The target is the UPF0342 protein HPY66_3350 from Bacillota: MNPYDIAHQLARTLKDSPEYKEYRELKKVVDADEEKKKIVEDFRKKQYELQTMKAMGQDIGEGEMEKLHYLYNLASMDENIKSLIRAEQRLGQLLTDIYKIIGDALKPEEQI

The starting binder is a nanobody, numbered sequentially along its chain: EVQLVESGGGLVQAGGSLRLSCVASGITIIFSMMAWYRQPPGNERDWVATIYLFMEVEADSVKGRFTVSRDNAKNTLYLQMNSLEPEDTATYYCWDGANNIWGQGTLVTVSS

Predicted starting complex, target first:
């Protein structure tokens, strides 16, 4: 079995995972409400903007962080949005764990 | 019920170090935007540091000296404070952005 066959098996397993199923259901509920969808999008845009600034080594000022805090708190006032944010985090952690497994296996310095 | 309990404050000489802890209950901190604030005597609360997902940001006034971190197994947020200065004297508060909940605070006094 070559790596591509195993990658397709992994993809099917991920689509059947509790993490992905929970994310999909909550995303459907939130996206059906345009006001909630916009709240999530505004939070996401600010989140990505600040994450990009951090990754580029830019300083993030207090004002930018307070805007992010405000948008996060506003989004979290709705239980479905709050649950969607958590579901995305759990799915993201699962994927990060998988990438770490692959990365650790391919590191030359960890071979003995 | 969400509760945040700070500890680790005290009297320390300038140049010293302290580690503050914030033990959370009623939430799982890995899924929340968590922050440290401080309130110097007679002043407003100032933002100190935020941790959210893989993003850890400290305010410019403490950058390089303070580090925010968390222990997900202990559901505890930390603030490592090094090279303390008298200007760092304040009550330090833990904040949960998802519920807009604050801890009771822990007093840090830095003597010259």

All structures and binding effects described here are inferred by computation, not observed in experiments.

Which better describes the mutant with G97→A and N99→A in CDR3: a stronger predicted binder than the starting design, or a weaker one?

Result: A weaker one, as modelled. A97 keeps the backbone hydrogen bond to target N73 and adds packing on target Y72, but A99 cannot make asparagine's hydrogen bond to target K82. Binder M33 and A98 also lose contacts with Y72. Either replacement could be responsible, and neither is kept.

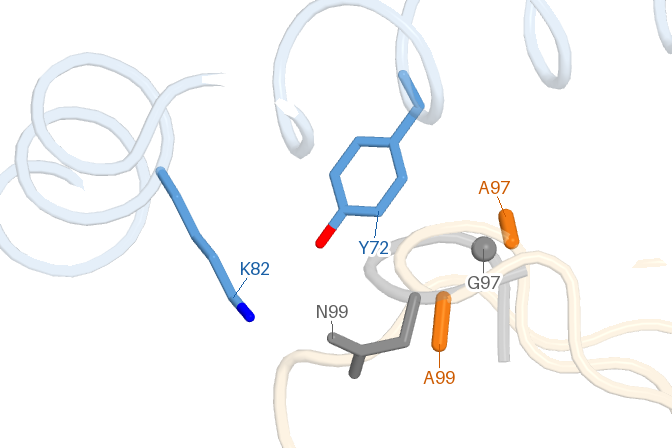
G97→A and N99→A near target Y72 and K82, with old side chains gray, new ones orange and target residues blue. These views use one predicted model apiece and draw its polar contacts as dashes; the text follows the consensus of the predictions, so the two can differ.

What predicted verdict would you give S32→V in CDR1 with Y52→F in CDR2?

Result: Favourable; computed binding goes up. V32, like the serine, only grazes target Y72. Without its hydroxyl, the ring at 52 trades a hydrogen bond to target Q89 for packing on it, while staying against target F43 and Y72. A nonpolar ring may suit these aromatic neighbours, though the two effects cannot be separated. Both replacements carry forward.

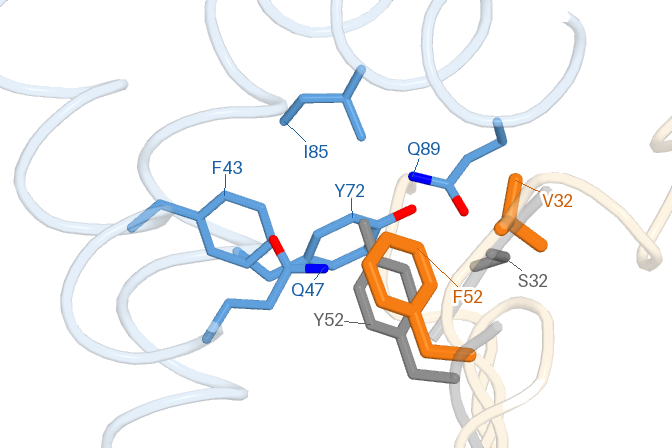
Y52→F and S32→V with target F43, Q47, Y72, I85 and Q89.

Could A35→T in CDR1 boost predicted affinity for the target?

Result: No, it likely reduces binding sharply. A35 sits just within reach of target H69, and the mutant has no reliable modelled pose. Branched threonine may crowd this spot or disturb the nanobody's own packing. Alanine stays.

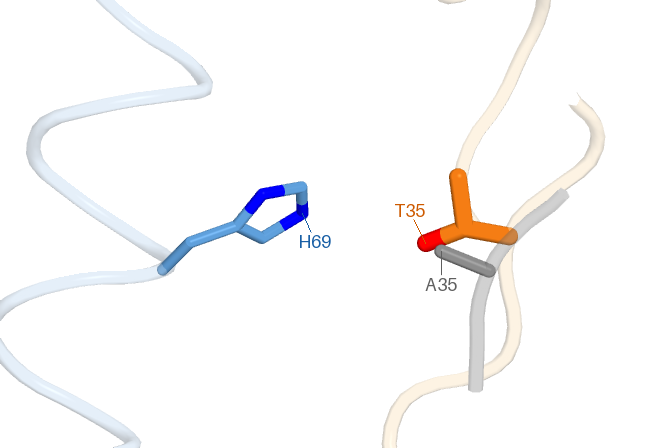
A35→T beside target H69.

Is the mutant with F52→Y and N99→W predicted to bind more strongly or more weakly than the best design so far?

Result: Far more weakly, by prediction, and it cannot be placed on the target with confidence. Tyrosine at 52 was compatible with the starting complex, so suspicion falls on the bulky tryptophan replacing a small partner of target K82. That replacement is not tested alone, however. Both are dropped.

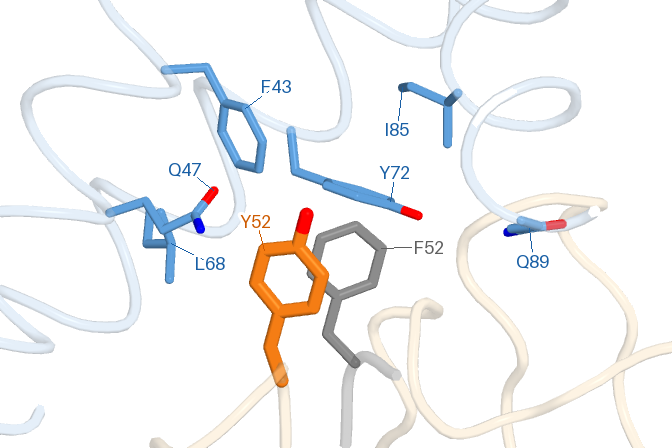
F52→Y among target F43, Q47, L68, Y72, I85 and Q89.

What verdict would you expect for I30→Q in CDR1?

Result: Favourable; predicted binding rises. Isoleucine merely packs against target Q93, whereas glutamine hydrogen-bonds to it, and neighbouring binder F31 now packs on Q93 too. Pairing one amide with another probably suits this polar spot. Q30 joins the best design so far.

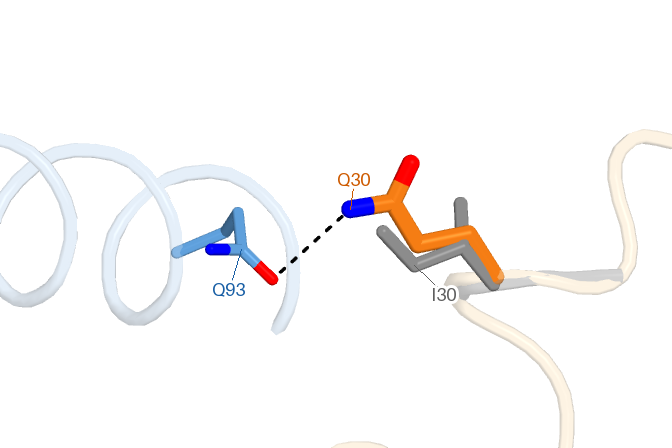
I30→Q beside target Q93.

Could G97→D strengthen modelled binding?

Result: No, it likely weakens binding greatly. Glycine bonds to target N73 through its backbone; aspartate bonds to target H69 instead, and the pose shifts. Binder Q30 and F31 lose target Q93, and binder M33 leaves target F43. Accommodating the carboxylate seems to cost more than the new contacts return, so glycine stays.

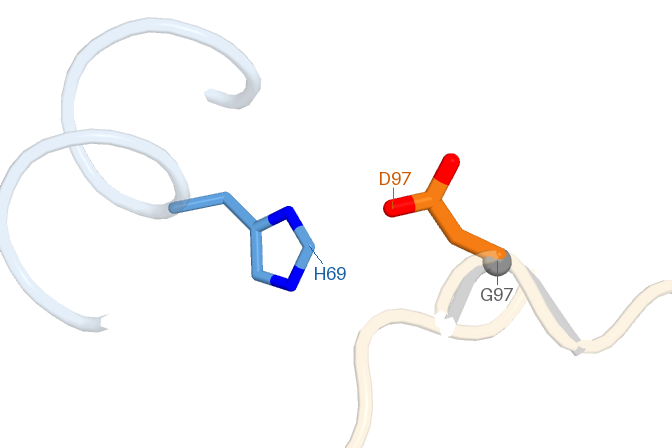
G97→D near target H69, with the old binder laid onto the new pose.

Which better describes the mutant with F52→S and N100→L in CDR3: a stronger predicted binder, or a weaker one?

Result: A much weaker one in the model. F52 lies against target F43, Q47, Y72 and Q89, while serine makes no lasting contact. L100 packs on target N73 just as asparagine does. The missing ring is therefore the likelier cause, though this is not isolated. Neither replacement is retained.

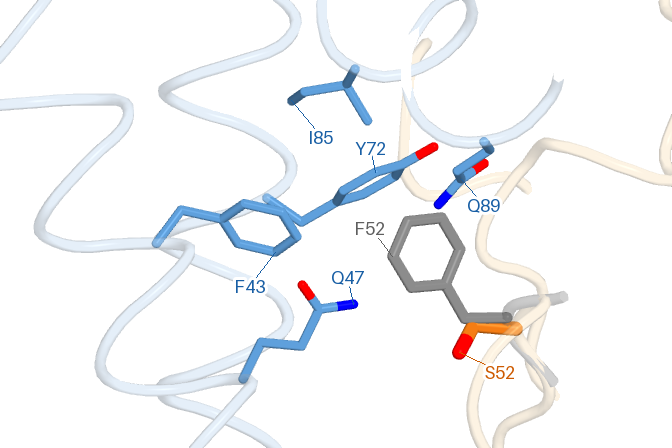
F52→S with target F43, Q47, Y72, I85 and Q89.

How would you judge Q30→F with F54→Q in CDR2 for predicted binding?

Result: Unfavourable; computed binding goes down. F30 packs on target Q89 and Q93 and makes a backbone hydrogen bond to Q89, but gives up the hydrogen bond to Q93. Binder F54 rests on target Q93 and T96, whereas glutamine there only brushes T96. Either loss could matter, and both original residues stay.

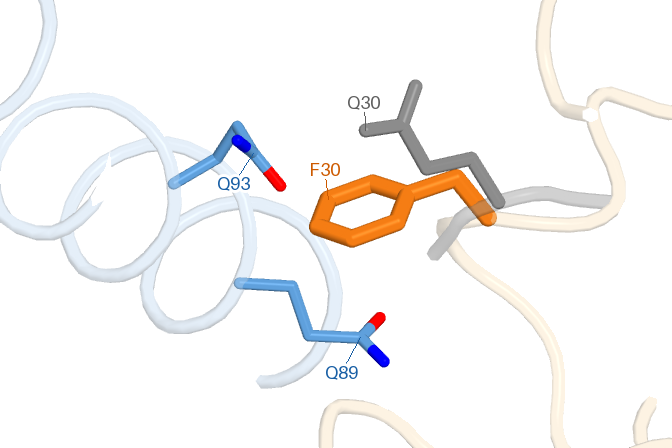
Q30→F beside target Q89 and Q93.

Could T50→S in CDR2 raise predicted affinity?

Result: No, it likely lowers it. Serine preserves the hydrogen bond to target H69 but loses threonine's packing on target M65 and H69. The two side chains differ by only a methyl group, which suggests that filling this small space matters even when the hydrogen bond survives. T50 is kept.

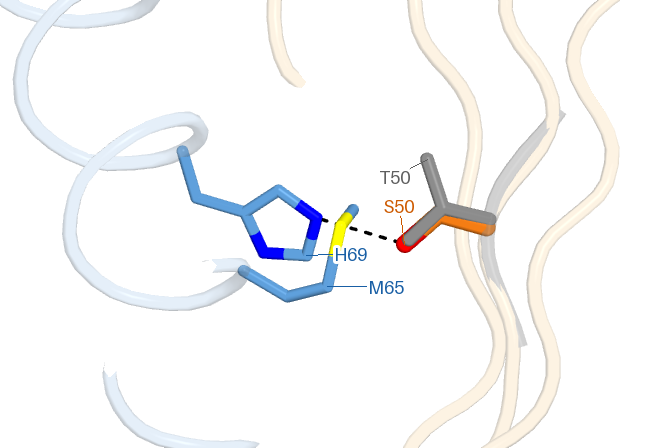
T50→S beside target M65 and H69.

Would you expect the mutant with V32→D and G97→T to bind more strongly or more weakly than the best design so far?

Result: More weakly, the prediction says. D32 forms a salt bridge with target R86 that valine cannot, and T97 adds packing on target Y72 while keeping the backbone bond to target N73. Yet binder Q30 loses its hydrogen bond to target Q93, binder M33 its backbone bond to Y72, and binder N100 its packing on N73. These losses may outweigh the gains. The pair is discarded.

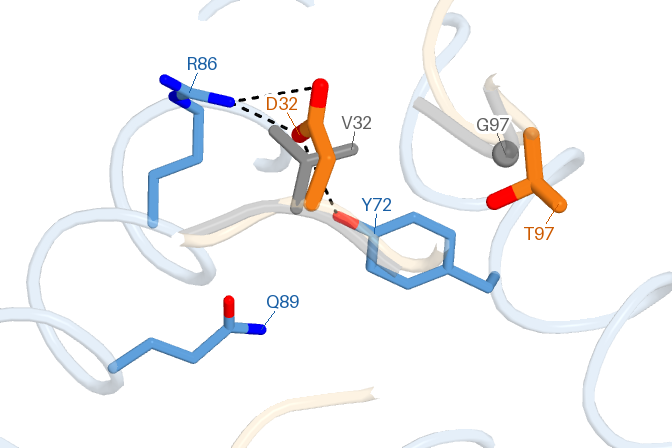
G97→T and V32→D with target Y72, R86 and Q89.

What predicted verdict would you give F52→I with N99→T?

Result: Strongly unfavourable; modelled binding falls a long way. Isoleucine is hydrophobic, but it only skims target F43, Q47, L68 and Y72, suggesting that it lacks the ring's reach and flat shape. T99 also loses the hydrogen bond to target K82, so the blame may be shared. Neither carries forward.

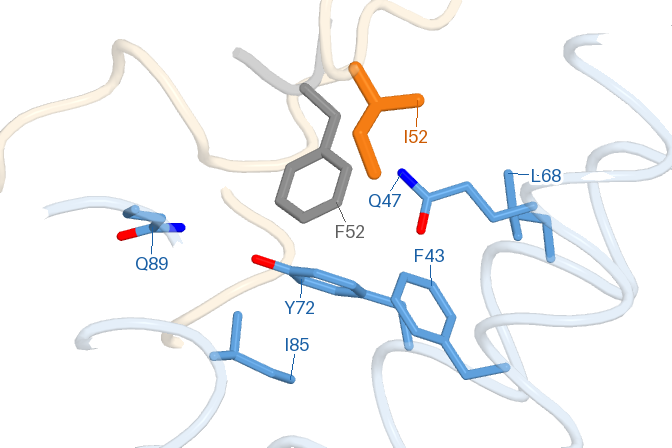
F52→I among target F43, Q47, L68, Y72, I85 and Q89.

Could F31→E in CDR1 with G97→N boost predicted affinity?

Result: No, the pair likely reduces it. F31 spreads across target R86, Q89, R90 and Q93. Glutamate still packs on the arginines and forms a salt bridge with R90, but leaves the glutamines. N97 adds a hydrogen bond to the backbone of target H69 and packs on target Y72, while binder T50 and N100 lose packing on target H69 and N73, respectively. Added polar bonds apparently fail to make up for lost fit, and both replacements are dropped.

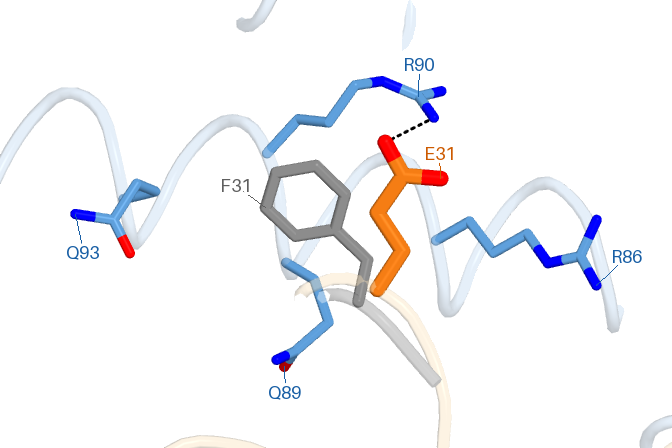
F31→E with target R86, Q89, R90 and Q93.

Which better describes the mutant with M33→Q in CDR1 and F52→Q: a stronger predicted binder, or a weaker one?

Result: A far weaker one, as computed, with no dependable pose. M33 packs on target F43, L68, H69 and Y72, and F52 shares F43 and Y72 with it. Putting polar amides against this largely hydrophobic patch plausibly undermines the core of the interface, though their separate costs are unknown. M33 and F52 stay.

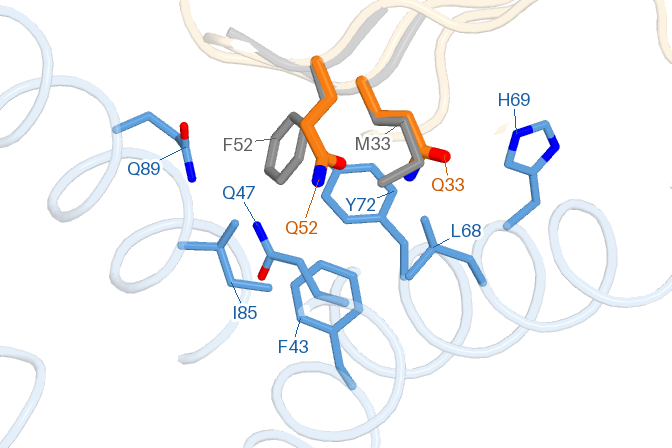
M33→Q and F52→Q near target F43, L68, H69 and Y72, with the mutant laid onto the earlier design's pose.

What verdict would you expect for M55→W in CDR2 with A98→E in CDR3?

Result: Favourable; predicted binding goes up. Methionine makes only glancing contacts in the best design so far, whereas the broad tryptophan packs on target L50, Q51, M65 and L68. E98 keeps alanine's packing on target Y72 and adds packing on target K82, a backbone hydrogen bond to target N73 and a salt bridge with target R86. Binder N99 loses its bond to K82, so that bond appears dispensable here. Better hydrophobic filling and charge pairing could each contribute, and both replacements carry forward.

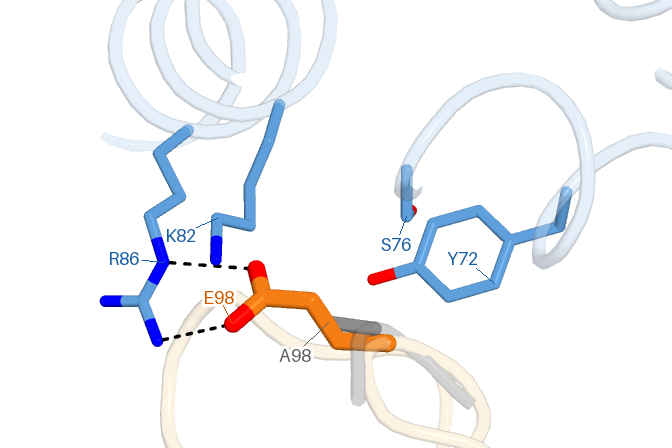
A98→E with target Y72, S76, K82 and R86.

Could T28→N in CDR1 improve modelled binding?

Result: No, binding likely stays level. Threonine hardly reaches target R86, and asparagine has no consistent target contact, so there seems little to lose. Binder L53 gains packing on target G92 without evident benefit. T28 remains.

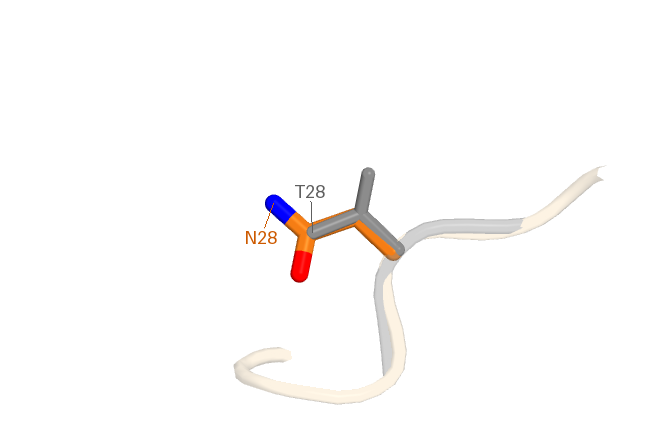
T28→N, with no target residue close enough to be drawn.

Is the T28→Q mutant predicted to bind more strongly or more weakly than the best design so far?

Result: Neither; it is predicted to bind about equally. The longer glutamine still only grazes target R86, and binder L53 again picks up target G92. Position 28 appears too peripheral for these polar replacements to matter, and threonine is kept.

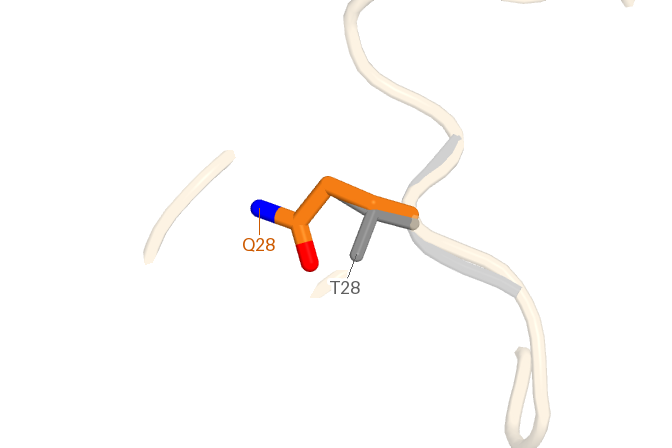
T28→Q, with no target residue near enough to show.

What predicted verdict would you give G97→E?

Result: Strongly unfavourable; computed binding drops steeply, and no trustworthy pose emerges. Glycine's backbone bond to target N73 brings this position close to the target, perhaps too close for a charged side chain. Both acidic replacements fare very badly alone, while alanine, threonine and asparagine appear only in paired mutants that also bind less well in the model. Glycine stays.

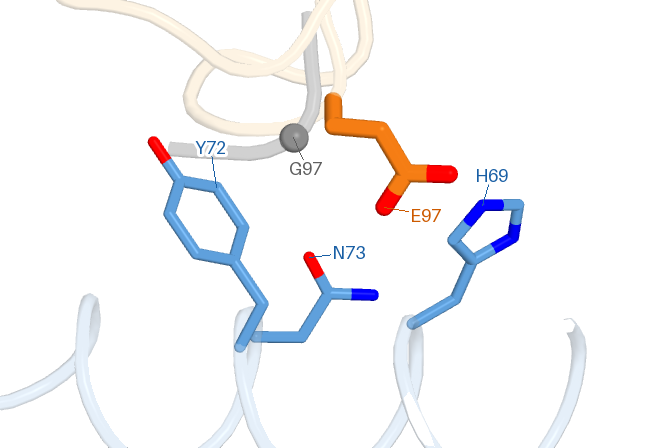
G97→E near target H69, Y72 and N73.

The best design overall carries I30→Q, S32→V, Y52→F, M55→W and A98→E. It is predicted to bind far better than the starting design, with a confidently modelled interface.

Its sequence is: EVQLVESGGGLVQAGGSLRLSCVASGITIQFVMMAWYRQPPGNERDWVATIFLFWEVEADSVKGRFTVSRDNAKNTLYLQMNSLEPEDTATYYCWDGENNIWGQGTLVTVSS

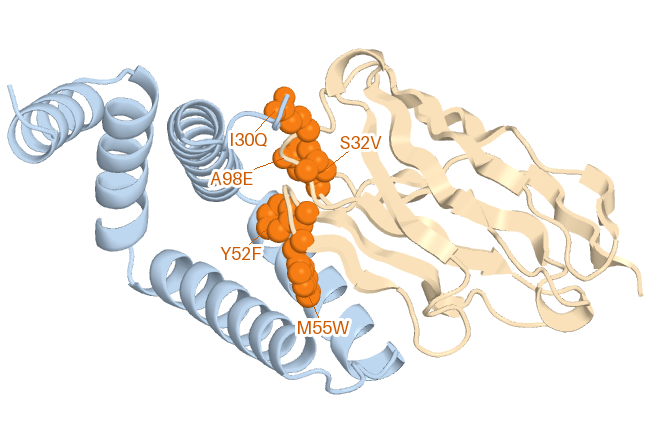
The whole final complex, with the target pale blue, the binder pale orange and side chains that differ from the start as orange spheres.

The predictions favor a binder that covers the target's hydrophobic helical surface closely. Binder M33 and an unsubstituted aromatic ring at 52 sit against target F43 and Y72, and a large aromatic at 55 reaches target L50, M65 and L68. Around target H69, they favor T50, with both its hydroxyl and its methyl, and a small alanine at binder position 35. Binder framework residues Y37 and W47, along with W95 in CDR3, also pack on the H69 and M65 region, though none is varied.

On the more polar side, the favored design has a glutamine at 30 bonding to target Q93, phenylalanines at 31 and 54 lying along the target helix from Q89 to T96, and a glutamate at 98 pairing with target R86. Support for binder V32, F52, W55 and E98 as improvements comes from paired replacements, so their individual shares are uncertain.

The predictions argue for keeping glycine at binder position 97 and especially against acids there. They also discourage small, branched or polar substitutes for the ring at 52, and new salt bridges or hydrogen bonds that come at the expense of existing fit.